# Mutating a minibinder against a bacterial SEFIR domain-containing protein

The target is a SEFIR domain-containing protein from bacteria.

Target sequence: MNSKTIRRPKVFISYCWTSPEHEEWVLDLAIRLSEGNGIEVVLDKWDLKEGQDKYAFMESMVTSEEIDRVLIICDSGYQIKADKRTGGVGDETQIITPNVYSDTNQEKFIPIVAERDKEGNAFIPAYVKNRIYIDLSKEETFEENYETLLRNIMKAPKYKKPPLG

Starting binder sequence: NPYDGLSEEEKAELKALEIELDAELAREKEAEKAVLARLRAAGDNSPEMKAAIWESRRIIALYRIAERMTRNIIRKL

This is the structural model for those sequences.
Amino acid sequence: MNSKTIRRPKVFISYCWTSPEHEEWVLDLAIRLSEGNGIEVVLDKWDLKEGQDKYAFMESMVTSEEIDRVLIICDSGYQIKADKRTGGVGDETQIITPNVYSDTNQEKFIPIVAERDKEGNAFIPAYVKNRIYIDLSKEETFEENYETLLRNIMKAPKYKKPPLG
Amino acid sequence: NPYDGLSEEEKAELKALEIELDAELAREKEAEKAVLARLRAAGDNSPEMKAAIWESRRIIALYRIAERMTRNIIRKL
């Protein structure tokens, strides 16, 4: 019975504040992860306090050993801002920058497709375009793909066996 | 497709359930607006407002999950 530690997975959700509708979508996902599956969730907008340095907050979440996974919510706003930042143009505080991404263990990041354009194309930032993503943009596959996301998150915390002896 | 064999009565029940879930969602969204209006009168960005929004969205999220599942079944009919 030495169940020393199976701790709750802790997840940071990085998303662009593109529209009230998108913010609701992200909040609903966060609530479901937290209330439905017992995952500790940190939301970019909800947990950032007034006067807090947005870049420092984002970097601290991405590099924290307590954060098991970082969900990158790929919508039109996120792609535009992330791709502009790759070109070194503009002042951007709502996305994980290419430099922060490249300096971090890539296994930590899960790109999530939140929407597609009229032609069915996803809005994936260039710096994650070659990553396997989880598609939550379609009602008919949402539940299956949500389950895949859960499996990835639940594998993240390390579970130590007791020493022999 | 496990849903191809549904009777016309079962299909009607699913569509009635979808209608009821739509109504419940609309009611919960109106309740959320009322809560936000009260809290904005007390002050923006308060911890109380965030807690009320979180609770309201929790209820909405449950209904949206049920509605999505129901619609996916109906779509396969």
């Amino acid at each position: 019975m030495n169940s020393k530690t199976i701790r709750r997975p802790k997840v940071f959700i990085s998303y662009c504040w593109t529209s009230p509708e998108h913010e609701e979508w992200v909040l609903d996902l966060a609530i479901r992860l937290s209330e439905g599956n017992g995952i500790e969730v940190v939301l970019d907008k909800w947990d950032l306090k007034e006067g807090q340095d947005k870049y420092a907050f984002m970097e601290s979440m991405v590099t924290s050993e307590e954060i098991d996974r970082v969900l990158i919510i790929c919508d039109s706003g996120y792609q535009i801002k992330a791709d502009k930042r790759t070109g070194g143009v503009g002042d951007e505080t709502q996305i994980i920058t290419p430099n922060v991404y490249s300096d971090t263990n890539q296994e930590k990041f899960i790109p999530i497709v939140a929407e597609r354009d009229k032609e069915g194309n996803a809005f994936i930032p260039a710096y994650v375009k070659n990553r396997i993503y989880i598609d939550l943009s379609k009602e008919e596959t949402f539940e299956e793909n949500y389950e895949t996301l859960l499996r990835n998150i639940m594998k993240a915390p390390k579970y130590k066996k007791p020493p022999l002896g | 497709n496990p849903y191809d064999g549904l009777s016309e009565e079962e299909k009607a029940e699913l569509k009635a359930l979808e209608i009821e879930l739509d109504a419940e969602l609309a009611r919960e969204k109106e309740a959320e607006k009322a809560v936000l209006a009260r809290l904005r009168a007390a002050g923006d960005n308060s911890p109380e407002m965030k807690a009320a929004i979180w609770e309201s969205r929790r209820i909405i999220a449950l209904y949206r999950i049920a509605e999505r599942m129901t619609r996916n079944i109906i779509r396969k009919l």

Every structure and binding outcome described here is a computational prediction, not a measurement.

## 1. E8P and R57K

Together, E8P and R57K greatly reduce predicted binding, leaving no dependable bound arrangement. Binder Glu8 has no steady target contact, but Arg57 packs against the target's Glu24, Leu27 and Ile31 and forms salt bridges with Glu24 and Asp28. Lysine may reproduce those bridges poorly, or proline may disturb the first helix. The starting design remains the parent sequence.

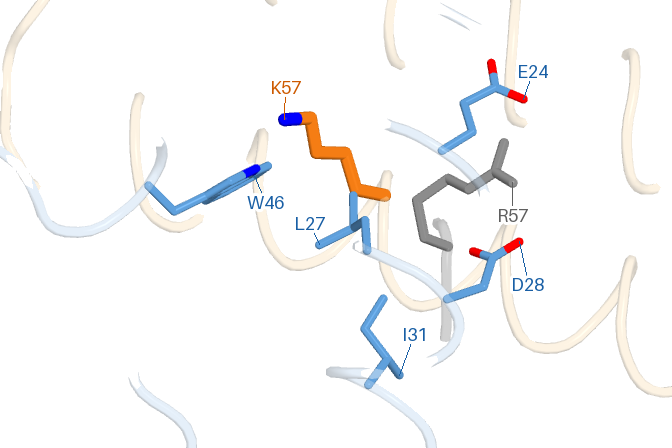
R57K on the parent's pose near target Glu24, Leu27, Asp28, Ile31 and Trp46, with the old side chain gray, the new one orange and target residues blue. In every panel, a dashed line is a polar contact in that particular model; the text counts only contacts that most of the models share.

## 2. E18L

Put simply, E18L is predicted to make this binder stick less tightly, and it is dropped. Glu18, in the binder's first helix, makes no lasting contact with the target, yet the mutant's placement becomes uncertain. The contacts do not explain why.

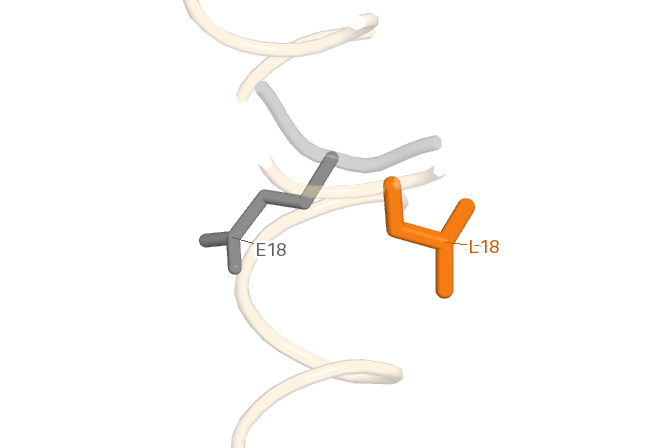
E18L on the parent's pose, with no target residue close enough to draw.

## 3. A61S and N72S

With A61S and N72S, predicted binding comes out stronger than for the parent sequence. Binder Ala61 has no steady contact, whereas Ser61 hydrogen-bonds to target Asp28, a good partner for a small hydroxyl. Ser72 trades asparagine's hydrogen bond to the Glu139 backbone for packing against Glu143.

The pose also shifts. Binder Lys50 and Ile53 leave target Trp46, Arg58 gains a salt bridge with Glu35, and Leu62 and Ile65 settle against Ile31. Neither mutation can be credited alone, and both enter the parent sequence.

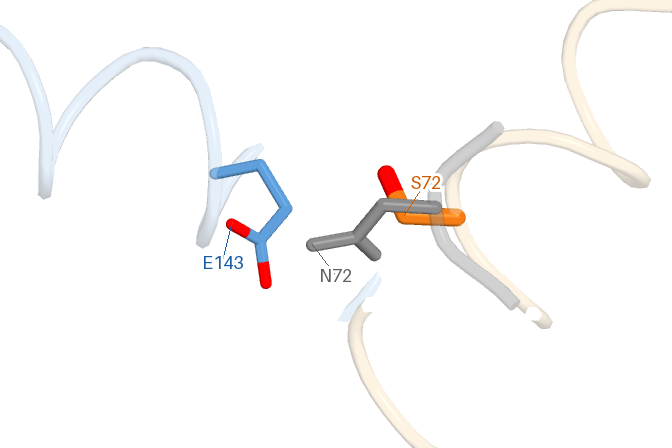
N72S beside target Glu143, with the old binder laid onto the new pose.

## 4. S61Q and R64Y

The predicted effect of S61Q and R64Y on binding is severely detrimental, and no reliable complex emerges. In the parent sequence, Ser61 hydrogen-bonds to target Asp28, while Arg64 forms salt bridges with Glu24 and Asp28. Tyrosine offers these acids no positive charge, and glutamine may be too long for serine's place. Neither is kept.

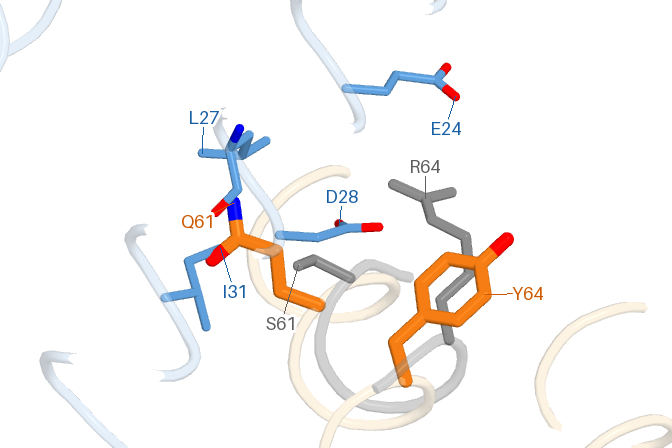
S61Q and R64Y on the parent's pose near target Glu24, Leu27, Asp28 and Ile31.

## 5. S61A and R64P

The outcome of S61A and R64P is a large predicted loss of binding, with no convincing placement on the target. Alanine lacks the hydroxyl that reaches target Asp28. Proline removes the charge that pairs with Glu24 and Asp28, and probably distorts the binder's second helix too. The parent sequence stands.

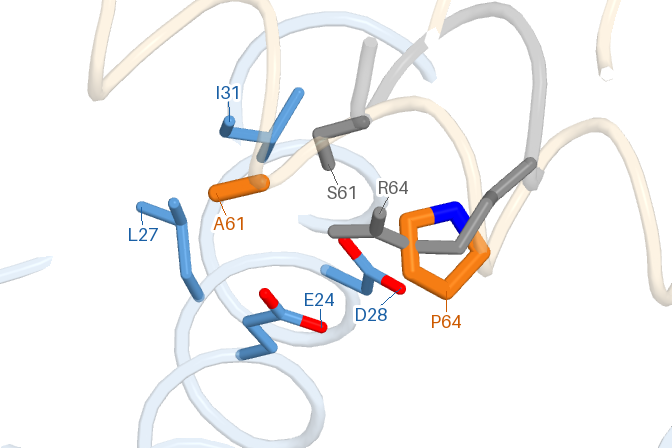
S61A and R64P on the parent's pose near target Glu24, Leu27, Asp28 and Ile31.

## 6. E55N

What E55N does to predicted binding is reduce it. Neither residue at binder position 55 touches the target consistently, and binder Arg68 even gains a salt bridge with target Asp28. The contacts leave the decline unexplained, though asparagine generally suits helices less well than glutamate. Glu55 stays.

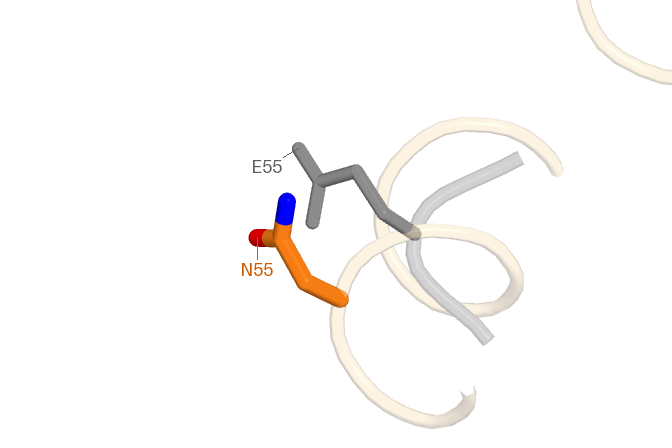
E55N, with no target residue within drawing range.

## 7. R64Y and I65Y

Put simply, R64Y and I65Y make the modelled binder stick far less tightly, and its position becomes unclear. Binder Arg64 again gives up the charge that suits target Glu24 and Asp28. Ile65 nestles against Asp28, Ile31 and Arg32, where an aromatic ring may be too bulky. Both mutations are discarded.

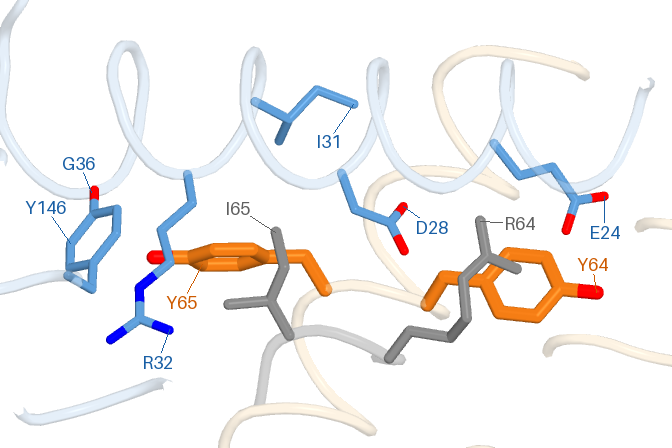
R64Y and I65Y on the parent's pose near target Glu24, Asp28, Ile31, Arg32, Gly36 and Tyr146.

## 8. I65L and R75D

With I65L and R75D, predicted binding comes out much weaker, without a trustworthy pose. Leucine stays hydrophobic but changes the shape that binder position 65 presents to target Asp28, Ile31 and Arg32. Arg75 forms a salt bridge with target Glu139, which aspartate would be expected to repel. Either change could be responsible, and neither is retained.

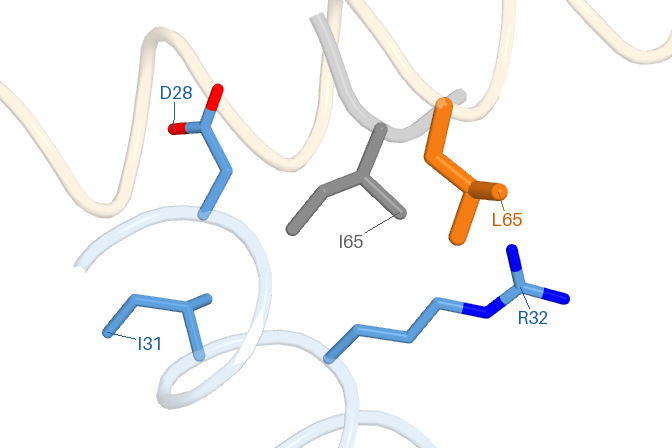
I65L beside target Asp28, Ile31 and Arg32.

## 9. R58S and S72K

The computed effect of R58S and S72K on binding is strongly unfavorable, and the mutant finds no well-defined site. Binder Arg58 lies against target Ile31 and pairs its charge with Glu35, while serine has neither the reach nor the charge. Lysine might seem a match for target Glu143, which Ser72 touches, but any benefit fails to rescue the pair. The parent sequence is unchanged.

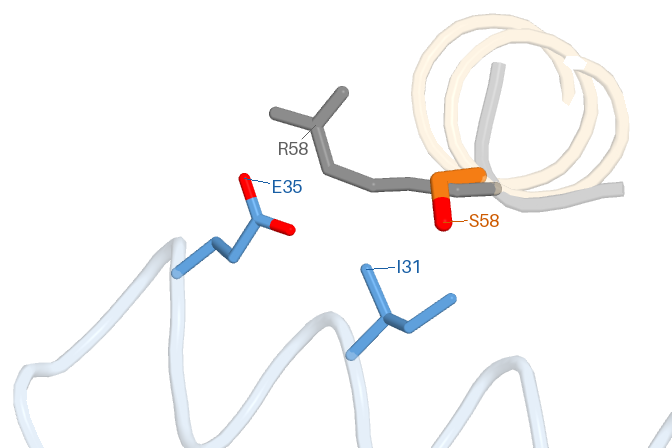
R58S on the parent's pose near target Ile31 and Glu35.

## 10. W54F and M69I

The outcome of W54F and M69I is a predicted loss of binding. Binder Trp54 rests on target Leu27, Ile31 and Trp46, but the smaller Phe54 holds no steady contact. Ile69 packs against target Arg32 as methionine does, while binder Arg75 loses its packing on Glu139. The smaller ring is the likelier cause, though it is not tested alone. The pair is set aside.

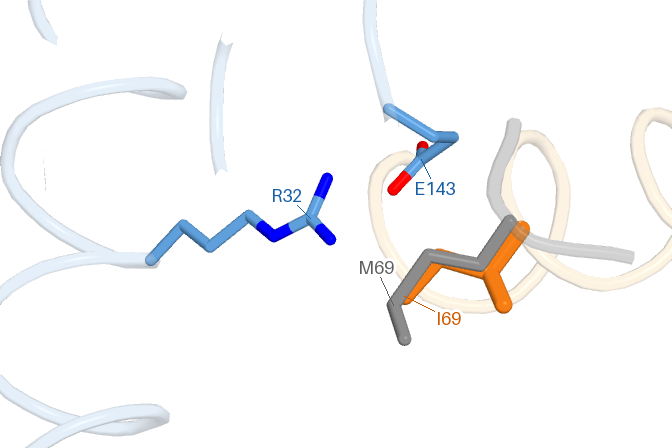
M69I beside target Arg32 and Glu143.

## 11. R58L and L62Y

What R58L and L62Y do to predicted binding is reduce it sharply, leaving the complex poorly defined. Binder Arg58 and Leu62 both touch target Ile31. Leu58 could suit that hydrophobic surface but cannot form the salt bridge with Glu35, and Tyr62 may crowd the site. Neither goes forward.

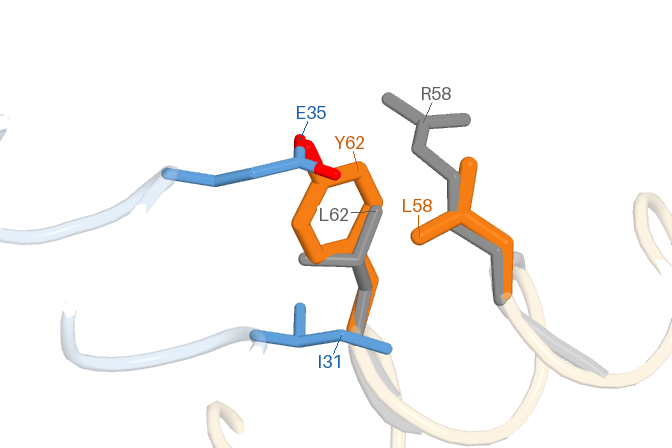
R58L and L62Y on the parent's pose near target Ile31 and Glu35.

## 12. I65D and R71Y

Put simply, I65D and R71Y are expected to make this binder stick much less tightly, and no credible pose results. Binder Arg71 only grazes target Glu139, so suspicion falls mainly on position 65. Aspartate there replaces hydrophobic packing on target Ile31 and puts a negative charge beside Asp28. The parent sequence is retained.

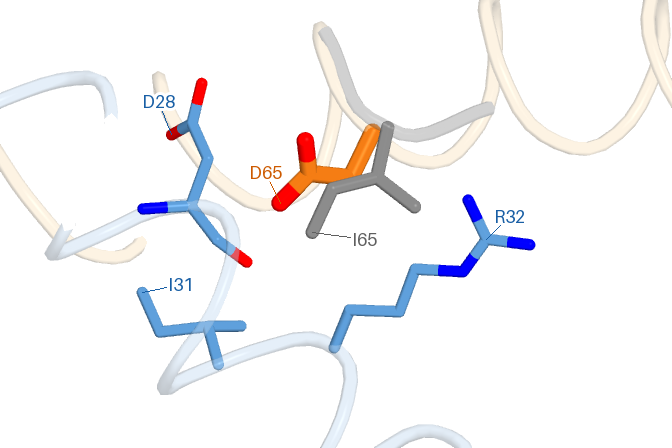
I65D on the parent's pose near target Asp28, Ile31 and Arg32.

## 13. L39M and R57K

With L39M and R57K, predicted binding comes out stronger, and both join the parent sequence. Binder position 39 has no steady target contact before or after, and both arginine and lysine at 57 merely brush target Leu27, so the contacts do not account for the gain. Unlike in mutant 1, Arg57 has no salt bridges to lose in this pose, which may be why lysine is acceptable.

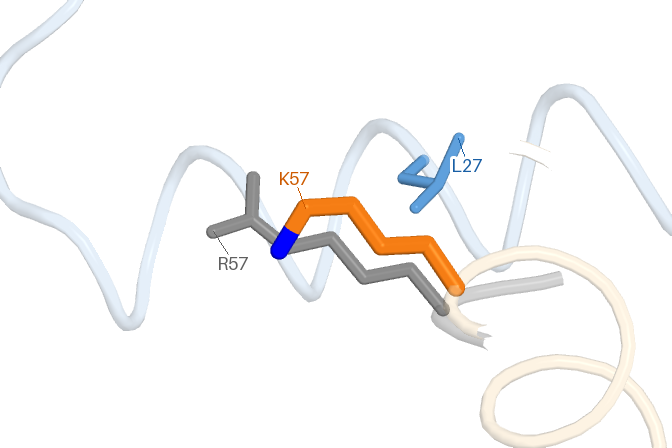
R57K beside target Leu27.

## 14. M69I and T70I

The predicted effect of M69I and T70I on binding is favorable, and both are carried forward. Binder Ile69 preserves methionine's packing on target Arg32, while position 70 makes no regular target contact either way. No new contact explains the improvement. It does suggest that Ile69 is tolerated, strengthening the case against W54F in mutant 10.

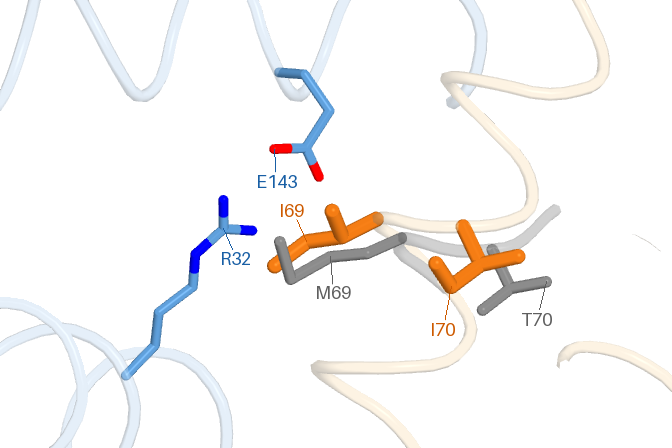
M69I and T70I, with target Arg32 and Glu143.

## 15. E18L

The outcome of E18L is a predicted gain in binding, and the mutant becomes the parent sequence. Neither glutamate nor leucine at binder position 18 engages the target steadily, so any effect is presumably indirect. The same mutation hurts in mutant 2, showing that a result can depend on the rest of the sequence.

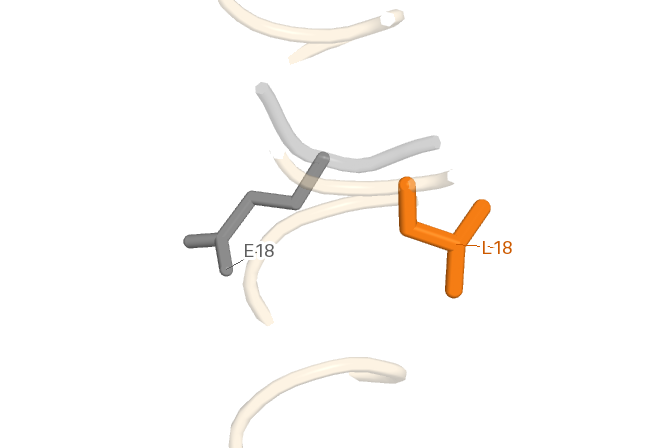
E18L with the old binder laid onto the new pose and no target residue near enough to draw.

## 16. R58Y

What R58Y does to predicted binding is weaken it. Binder Tyr58 still packs on target Ile31 and Glu35, but a hydrogen bond replaces the salt bridge with Glu35, and binder Leu62 loses its contact with Ile31. A neutral ring appears to be an incomplete substitute for a flexible, charged side chain. Arg58 stays.

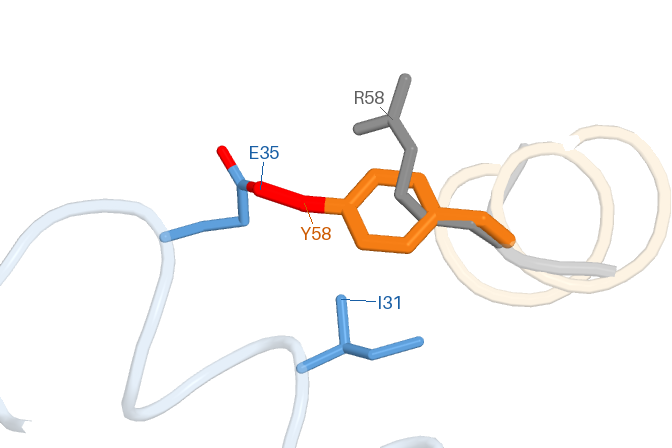
R58Y beside target Ile31 and Glu35.

## What this target wants from a binder

The best design is mutant 15, which carries E18L, L39M, R57K, A61S, M69I, T70I and N72S. Its interface is modelled with confidence, and its predicted binding is far better than the starting design's.

Final binder sequence: NPYDGLSEEEKAELKALLIELDAELAREKEAEKAVLARMRAAGDNSPEMKAAIWESKRIISLYRIAERIIRSIIRKL

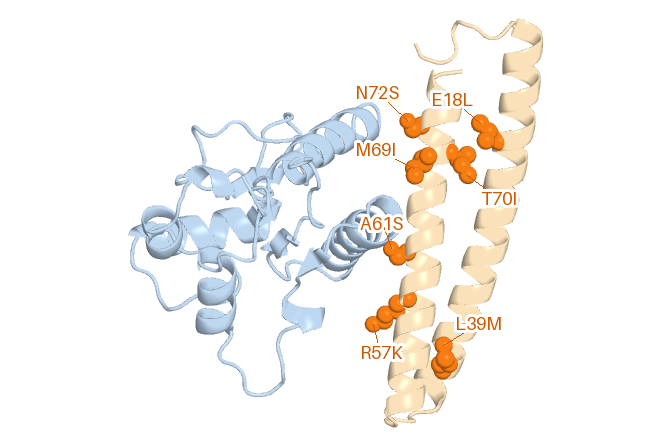
The final complex, with the target pale blue, the binder pale orange and side chains that differ from the start as orange spheres.

The predictions favor an interface carried by the binder's second helix, with positive and hydrogen-bonding groups facing the target's acids. Binder Arg58 pairs with target Glu35, Arg64 pairs with Glu24 and Asp28, and the small Ser61 hydrogen-bonds to Asp28.

Alongside these, they favor hydrophobic side chains of suitable size. Binder Trp54 covers target Leu27 and Trp46, Leu62 meets Ile31, Ile65 fits against Asp28, Ile31 and Arg32, and Ile69 rests on Arg32. Farther along, binder Arg68 packs on target Phe142, and Arg75 hydrogen-bonds to the Glu139 backbone.

The predictions disfavor removing the positive charge at binder positions 58 or 64, shrinking Trp54, replacing Ser61, enlarging 62 or 65, putting acids at 65 or 75, and introducing helical prolines. Most of these warnings come from paired mutations, so individual blame is inferred. Positions away from the interface can also matter, and they are best judged afresh in each parent sequence.